Interviewer: The starting design is an 86-residue minibinder, and its target is a DUF1643 domain-containing protein from Flavobacteriaceae.

Target sequence: MKKQYKITGLYYQTQGFNFRKYLDLKNVKLSCKTPDLMVIMMNPGGSYPLDKIDNNTTASEAIPDRTQSQVIQVMQNAGFNYARVLNLSDIREPKSNLFYDKIAELDTKGIAHSIFDDTRKEDLSQLWVNTATVIYGWGVSNKLKPLALKAIAACNASNPYGILKAGTNWAYYHPLPPIHSKQIEWVKEVSKQLKT

Starting design: NFFGDLSPAEVFFARQMIPILQVAIDEATKRLLRARARYARVSASSGLSRRERAKREEELDDEIEDLEDENHEIQDMKWFIEQLLA

The predicted pose of the binder on its target:
Amino acid sequence: MKKQYKITGLYYQTQGFNFRKYLDLKNVKLSCKTPDLMVIMMNPGGSYPLDKIDNNTTASEAIPDRTQSQVIQVMQNAGFNYARVLNLSDIREPKSNLFYDKIAELDTKGIAHSIFDDTRKEDLSQLWVNTATVIYGWGVSNKLKPLALKAIAACNASNPYGILKAGTNWAYYHPLPPIHSKQIEWVKEVSKQLKT
Amino acid sequence: NFFGDLSPAEVFFARQMIPILQVAIDEATKRLLRARARYARVSASSGLSRRERAKREEELDDEIEDLEDENHEIQDMKWFIEQLLA
């Protein structure tokens, strides 16, 4: 059966590290020219291009994952057709504790792994769509706070959606918590917000 | 499905793996919930110094993140097989 969504990402490598700059989720049944939805999450995890080659400058077809399935459910529920996923960090690392170690290493080496870094304003400007609806979902670990605050400031979104952790102004729950009922709740709540 | 057609033997093995992976997810979830309960007891304790509480909370945070990642990995395996069968 043919997929309903085409999933493409820009995968790049520098200084021995693997990154994904963005990921596009596009409804193949509609002629969508620009994103109508921006989704900001933590990092690409273990995402790989279909051909397993980091093309550096050209987007590649990507293998879908469970997080993208959550975003697609929201798109279907709320009538969105073209989502662009950005992350607090471009680094591809599926393990959370290794992710924190790896971004510390990247910071020490002066590698701007976040698209929200002040040195990457042109990258963000080229990818950000000001008319799109915005969802935040990078997770609630306190280790993410500095990156999350940079993203909030750089995005400067007037009406971001997502599930904000009570008592914070930065901690938005990730689409894919480990508990299944919470995975269902995330889709339901975010879809409700977008329909209101 | 996203990955092409499976042979009948591949379909059979994929179908056998789903309930096995679900048991593994259930066990990983139990371990995660027990670690979260331990974290809650440490955070509510009046018998620990601030330094002792912070140290134990940090250790449990690291354990919880590892348990969440393990749960995630098993769910990814099950999900991938389900996509192959769809």

How does the binder sit?

Designer: All the structures and binding effects here come from prediction, not laboratory measurement. The binder's second helix makes most of the contacts. Its D62, E65, D66, D69 and E73 face the target's K95, S96, N97 and K143. Further along, its H72, Q75, D76 and W79 gather around target R66. Binder L32, E68 and N71 rest against target P178, while binder F2 meets target P64.

Interviewer: Does E65R+D66G+E73D+Q75N gain or lose affinity against that starting parent?

Designer: It is predicted to lose a great deal. R65 brings positive charge near target K143, and G66 has no side chain to hydrogen-bond with target N97. The shorter N75 still touches target R66 but loses the hydrogen bonds to R66, Q183 and the P178 backbone. D73 keeps the salt bridge to target K95, so the other changes are likelier culprits.

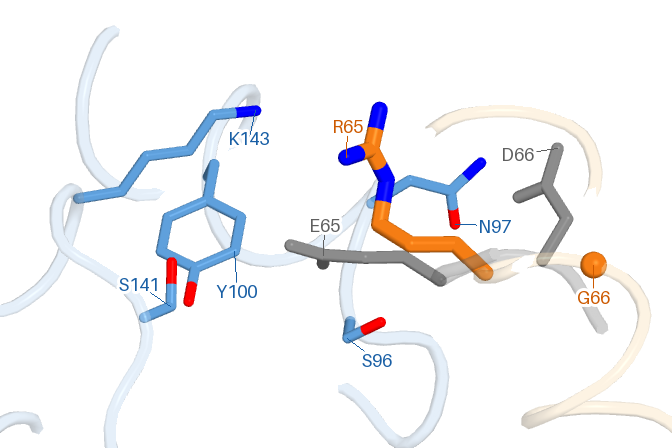
E65R and D66G near target S96, N97 and K143, with old side chains gray, new ones orange and target residues blue. Throughout, dashed lines are the polar contacts of just the one model drawn; the discussion ignores those that don't recur across predictions.

Interviewer: Characterise the effect of E65N+E68L.

Designer: Favourable: predicted binding improves. E65 only leaned on target S96, whereas N65 lies against both S96 and N97 and hydrogen-bonds to N97. L68 keeps the contact with target P178, and leucine plausibly suits that nonpolar ring better than glutamate does. Binder D61 also gains a salt bridge to target K143, though binder N71 loosens against P178. Either change could be responsible, and both carry forward in the new parent.

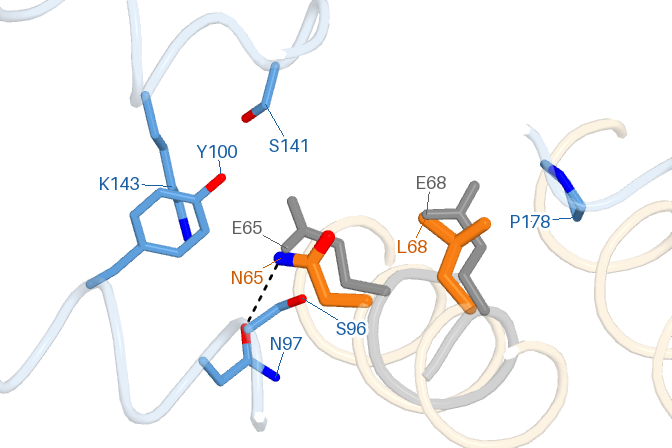
E65N and E68L with target S96, N97, K143 and P178.

Interviewer: Evaluate R36N+D62S+L68M+D76E: better, worse or equivalent?

Designer: Equivalent in the prediction, so the parent stays. S62 gives up the salt bridge to target K143 but adds hydrogen bonding to target N97, perhaps an even trade. M68 still covers target P178, E76 still pairs with target R66, and N36 loses only a glancing touch on P178.

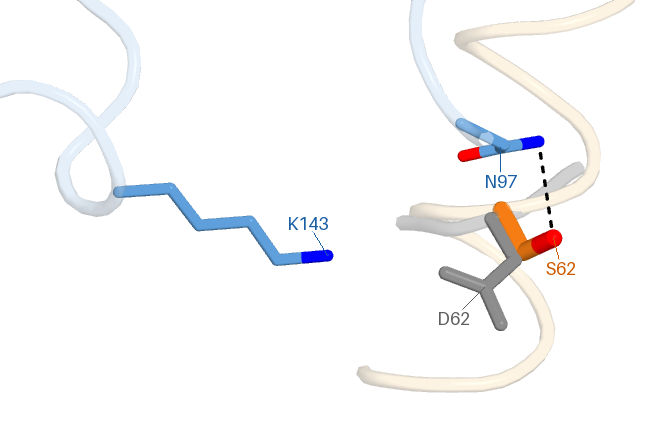
D62S beside target N97 and K143.

Interviewer: What's the verdict on N65E+H72Q?

Designer: Unfavourable, with weaker binding expected. Back as glutamate, binder position 65 loses its hydrogen bond to target N97 and only skims that surface, and binder D61 loses its bridge to target K143. That fits a preference for a small neutral amide here. But Q72 also drops the histidine's hydrogen bond to target R66, so the blame may be shared.

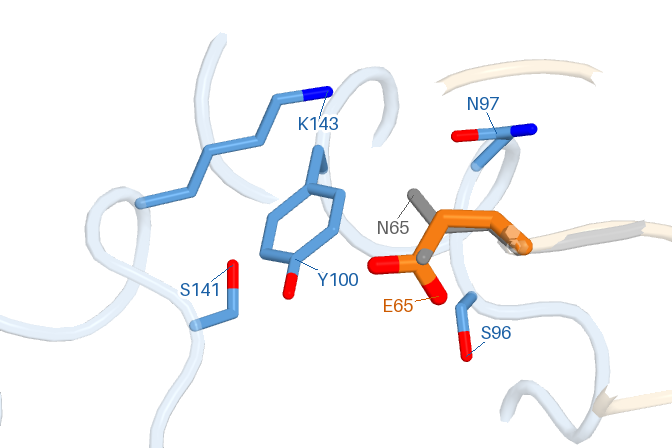
N65E among target S96, N97, Y100, S141 and K143.

Interviewer: Does N71V+H72R gain or lose affinity?

Designer: Neither, as modelled, and it isn't kept. V71 sits more fully against target P178 than the asparagine did, while R72 loses the hydrogen bond to target R66 and merely grazes it. Either the effects cancel or neither matters much.

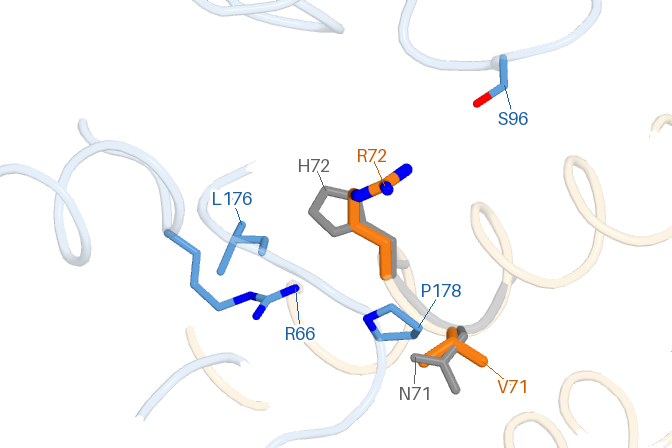
H72R and N71V with target R66, L176 and P178.

Interviewer: How does D62L+D76E affect binding?

Designer: Predicted binding suffers badly, and the binder has no reliable placement. In the parent, D62 pairs with target K143 and D76 with target R66. E76 was tolerated alongside S62, so suspicion falls on L62, which offers neither charge nor side-chain hydrogen bonds to a polar patch. That is only an inference.

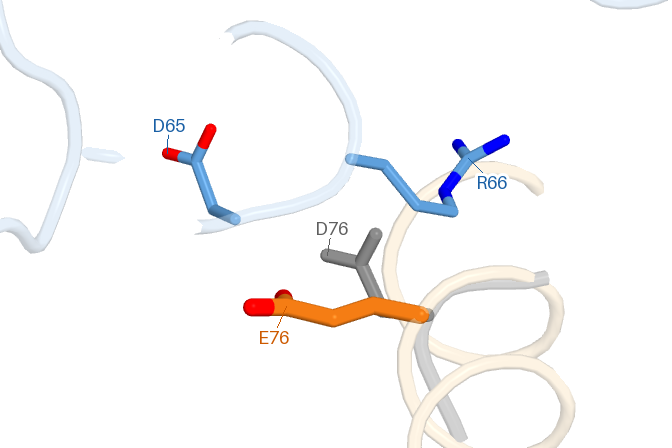
D76E near target D65 and R66, with the variant laid onto the earlier design's pose.

Interviewer: Is L32F+D69N+Q75K+Q83R a better binder, a worse one or an equivalent?

Designer: Much worse by prediction, with too uncertain a pose to read new contacts. The parent's D69 hydrogen-bonds to target S96 beside K95, and asparagine removes its charge. K75 would put a positive group where glutamine bonds to target R66. F32 adds bulk at target P178, and R83 replaces a residue that only brushes target K2. The effects can't be separated.

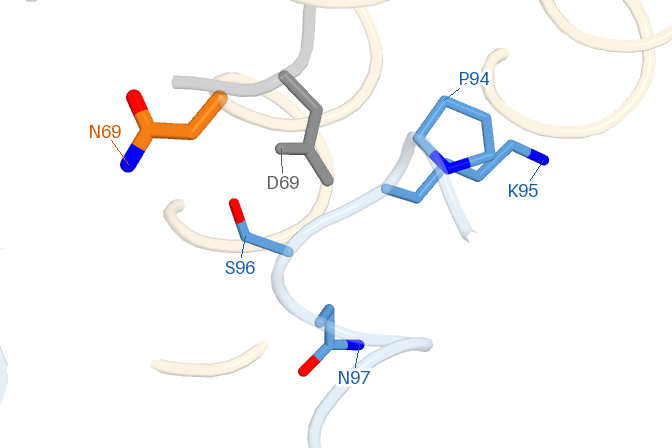
D69N beside target P94, K95, S96 and N97.

Interviewer: And the verdict on N65L+D76L?

Designer: Strongly unfavourable: much weaker computed binding and no settled pose. Leucine can make neither N65's hydrogen bond to target N97 nor D76's salt bridge to target R66. Both positions face polar partners, which nonpolar side chains would probably leave unsatisfied.

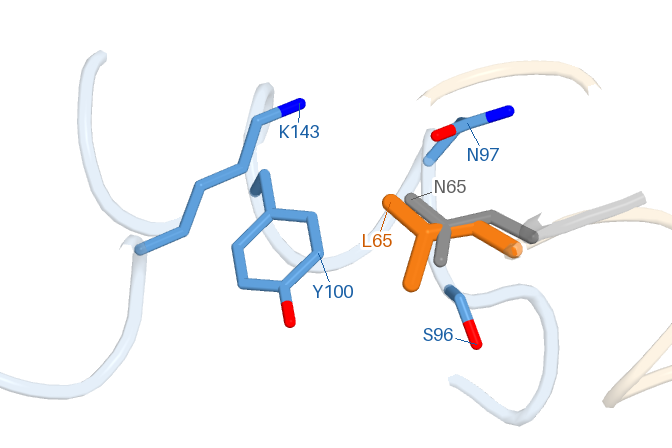
N65L near target S96, N97, Y100 and K143, with the variant placed on the earlier design's pose.

Interviewer: Is affinity gained or lost with D62E+D69N?

Designer: The prediction is a large loss. E62 keeps the charge yet holds no lasting contact, giving up target N97 and K143. N69 retains the hydrogen bond to the target's S96 backbone but trades the one to its side chain for N97. Meanwhile, binder N65 and D66 both lose their bonds to N97. These conservative changes seem to upset the whole local network, and a new contact between binder L33 and target I179 doesn't make up for it.

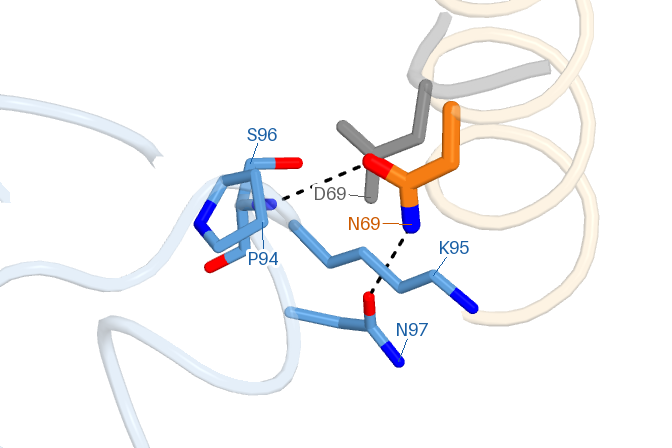
D69N with target K95, S96 and N97, next to P94.

Interviewer: Characterise D61Q+D69E+N71K+Q75E.

Designer: Very unfavourable for predicted binding, and no dependable pose emerges. Q61 can't form the parent's salt bridge to target K143, and E69 lengthens a side chain already fitted to target S96. K71 puts a charge by target P178. E75 lacks the amide hydrogens that can donate to the P178 backbone. Any of these could contribute.

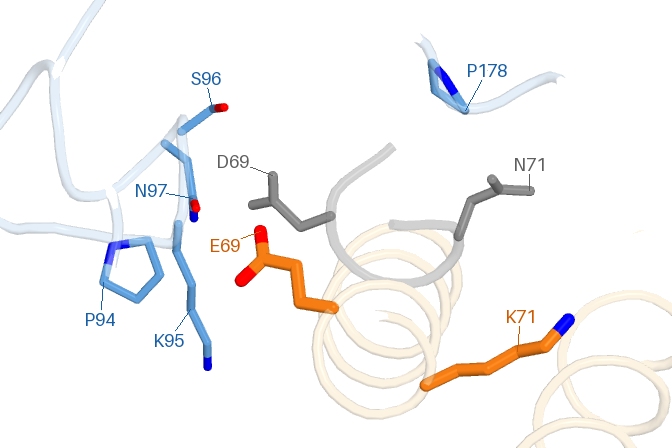
D69E and N71K with target K95, S96, N97 and P178.

Interviewer: Evaluate R36Y+N71F.

Designer: A far worse binder, the model says. Y36 makes no stable contact, where arginine just reached target P178. F71 lies against target I179, while binder Q75 loses its hydrogen bond to the P178 backbone. Since the V71 variant was tolerated, the larger ring may be disturbing the fit against this target loop, though Y36 isn't cleared.

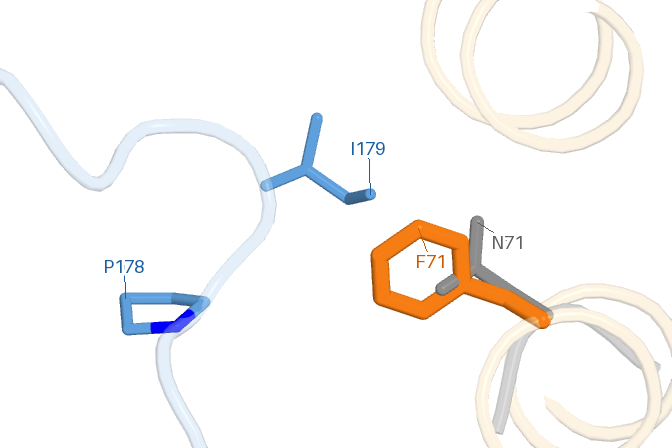
N71F beside target P178 and I179.

Interviewer: What's the verdict on V11A+T29V+K30V+D62R?

Designer: Favourable, with stronger binding predicted. R62 keeps the backbone hydrogen bond to target N97, lies along that residue and forms a salt bridge with target D101. It gives up aspartate's pairing with target K143 and now sits near that like charge, apparently an affordable cost. V29 lightly touches target P178 and I179, while A11 and V30 have no regular target contact. R62 offers the clearest explanation, but it isn't isolated. All four changes pass into the new parent.

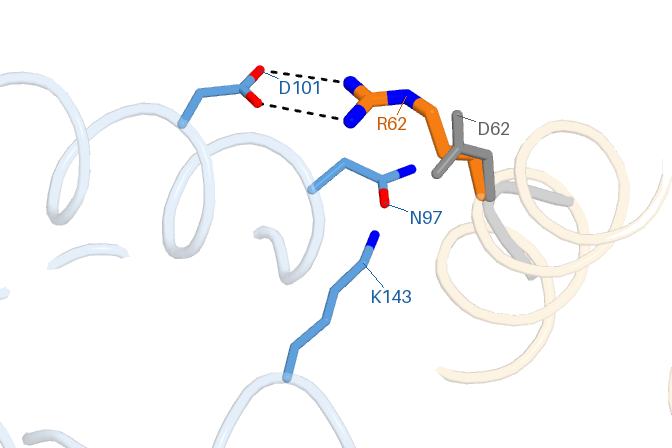
D62R with target N97, D101 and K143.

Interviewer: Does L32P+Q75M gain or lose against this parent?

Designer: It is expected to lose heavily, and its position on the target is unresolved. Proline tends to break a helix, and here it replaces the first helix's contact with target P178. Methionine is close to glutamine in size but can't reproduce Q75's hydrogen bonds to target R66, Q183 and the P178 backbone. Either might be enough.

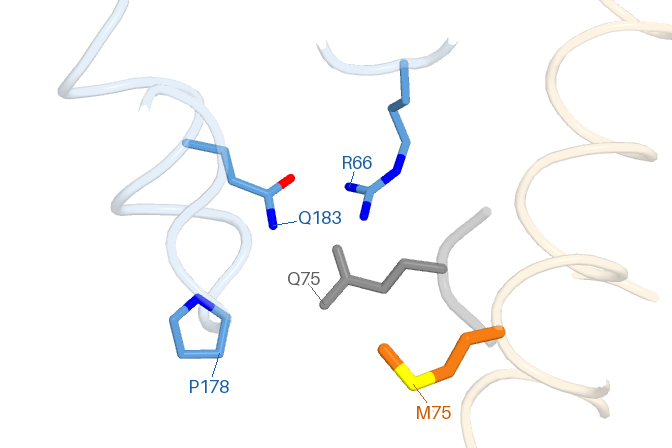
Q75M near target R66, P178 and Q183, with the variant overlaid on the earlier design's pose.

Interviewer: Characterise the effect of N1I+F2M.

Designer: Neutral: computed binding is essentially unaltered, and the parent stands. M2 loses the phenylalanine's contact with target P64, and binder position 1 swaps a faint touch on target M1 for one on L50. Binder H72 also lets go of target L176. Those contacts appear to be dispensable.

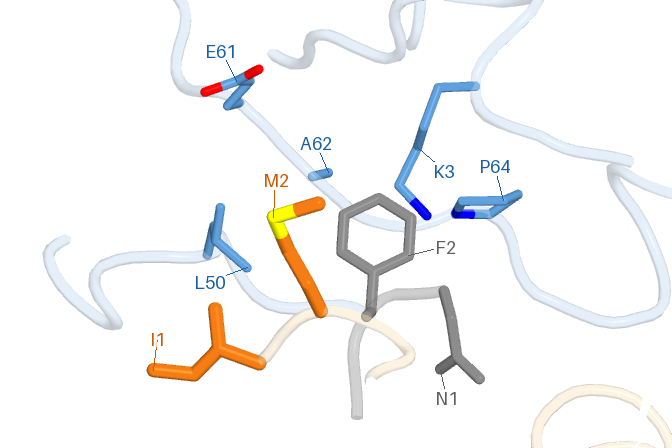
F2M and N1I with target K3, L50, E61, A62 and P64.

Interviewer: Is E58Q+Q83D better, worse or equivalent?

Designer: Far worse as modelled, with no trustworthy pose. In this parent, E58 forms a salt bridge with target K143, and Q83 hydrogen-bonds to the target's M1 backbone. Q58 removes the charge, which may matter with binder R62 also near that lysine. D83 is shorter and can't donate a side-chain hydrogen bond. The variant alters both ends of the interface, so the cause is open.

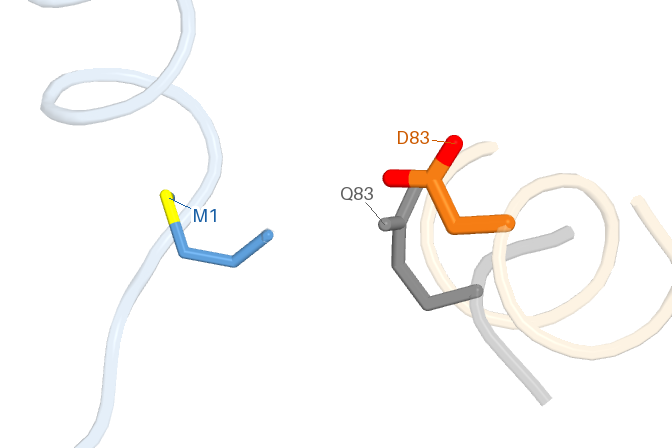
Q83D near target M1, with the variant laid onto the earlier design's pose.

Interviewer: Your verdict on F2Y+D66Q+D69R+D76Y?

Designer: Unfavourable, with far weaker predicted binding and no clear docking position. The binder loses the aspartates that engage target N97, S96 and R66, and R69 would bring positive charge beside target K95. Those seem likelier causes than Y2, since the parent's contact with target P64 has already looked expendable.

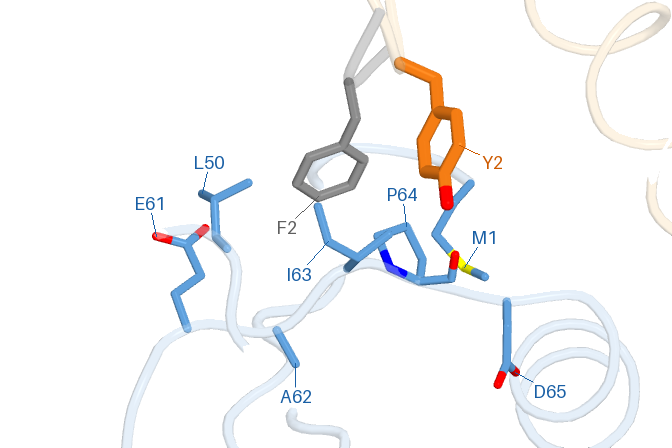
F2Y near target A62, I63 and P64, with the variant placed on the earlier design's pose.

Interviewer: Does R41A+A86Q gain or lose affinity?

Designer: Neither gain nor loss is predicted, so it isn't carried forward. Position 41 in the binder's first helix and position 86 at its tip hold no persistent target contact before or after, which fits the lack of effect.

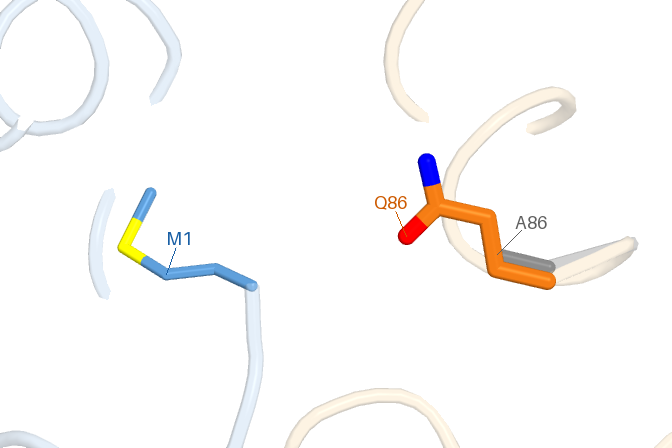
A86Q with target M1.

Interviewer: How does E58A+D69N affect binding?

Designer: Modelled binding suffers severely, and the pose is again uncertain. A58 removes a salt bridge to target K143, and N69 neutralises the aspartate at target K95 and S96. Both positions have figured in earlier large losses, always with other changes, so neither can take sole blame.

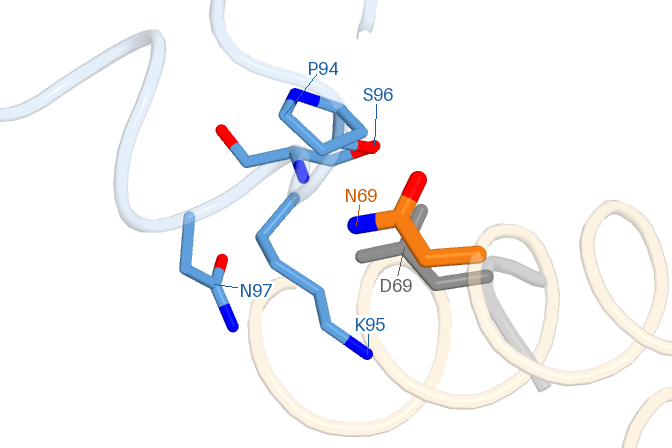
D69N near target P94, K95, S96 and N97, with the variant overlaid on the earlier design's pose.

Interviewer: Which design is best overall?

Designer: The one carrying V11A+T29V+K30V+D62R+E65N+E68L. It is predicted to bind better than the start, with a confidently modelled interface.

Final design: NFFGDLSPAEAFFARQMIPILQVAIDEAVVRLLRARARYARVSASSGLSRRERAKREEELDREINDLLDENHEIQDMKWFIEQLLA

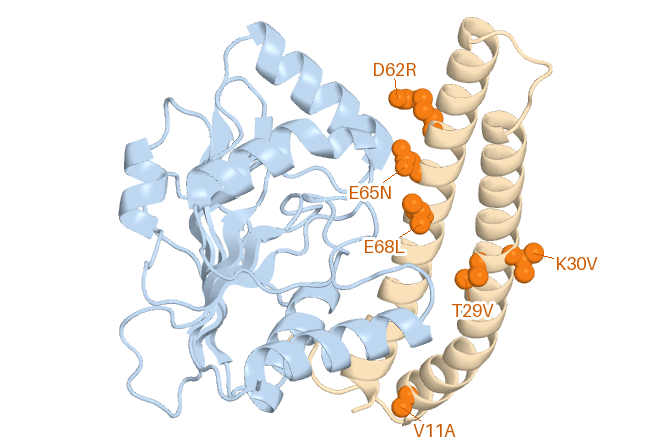
The whole final complex, with the target pale blue, the binder pale orange and side chains that differ from the start as orange spheres.

Interviewer: What does this target want from a binder?

Designer: The predictions favour a helix with precisely placed polar side chains. Binder D69 serves target S96 and K95, and binder Q75 links target R66, Q183 and the P178 backbone. Every variant that changes either fares much worse, though always with other changes present. Around target N97, the favoured binder residues are N65, D66 and R62, whose long side chain also reaches target D101. Acids suit the target's positive residues: binder E58 and D61 at K143, E73 at K95, and an acid at position 76 for R66. Against target P178, the predictions favour moderate nonpolar side chains, such as binder L32 and leucine or methionine at 68.

They argue against leucine at the binder's polar positions 62, 65 and 76, positive charge at 65, 69 or 75, a bulky ring at 71 and proline at 32. Binder positions 1, 2, 41 and 86 look more forgiving. Within the hydrogen-bond network, even a swap for a similar residue deserves caution.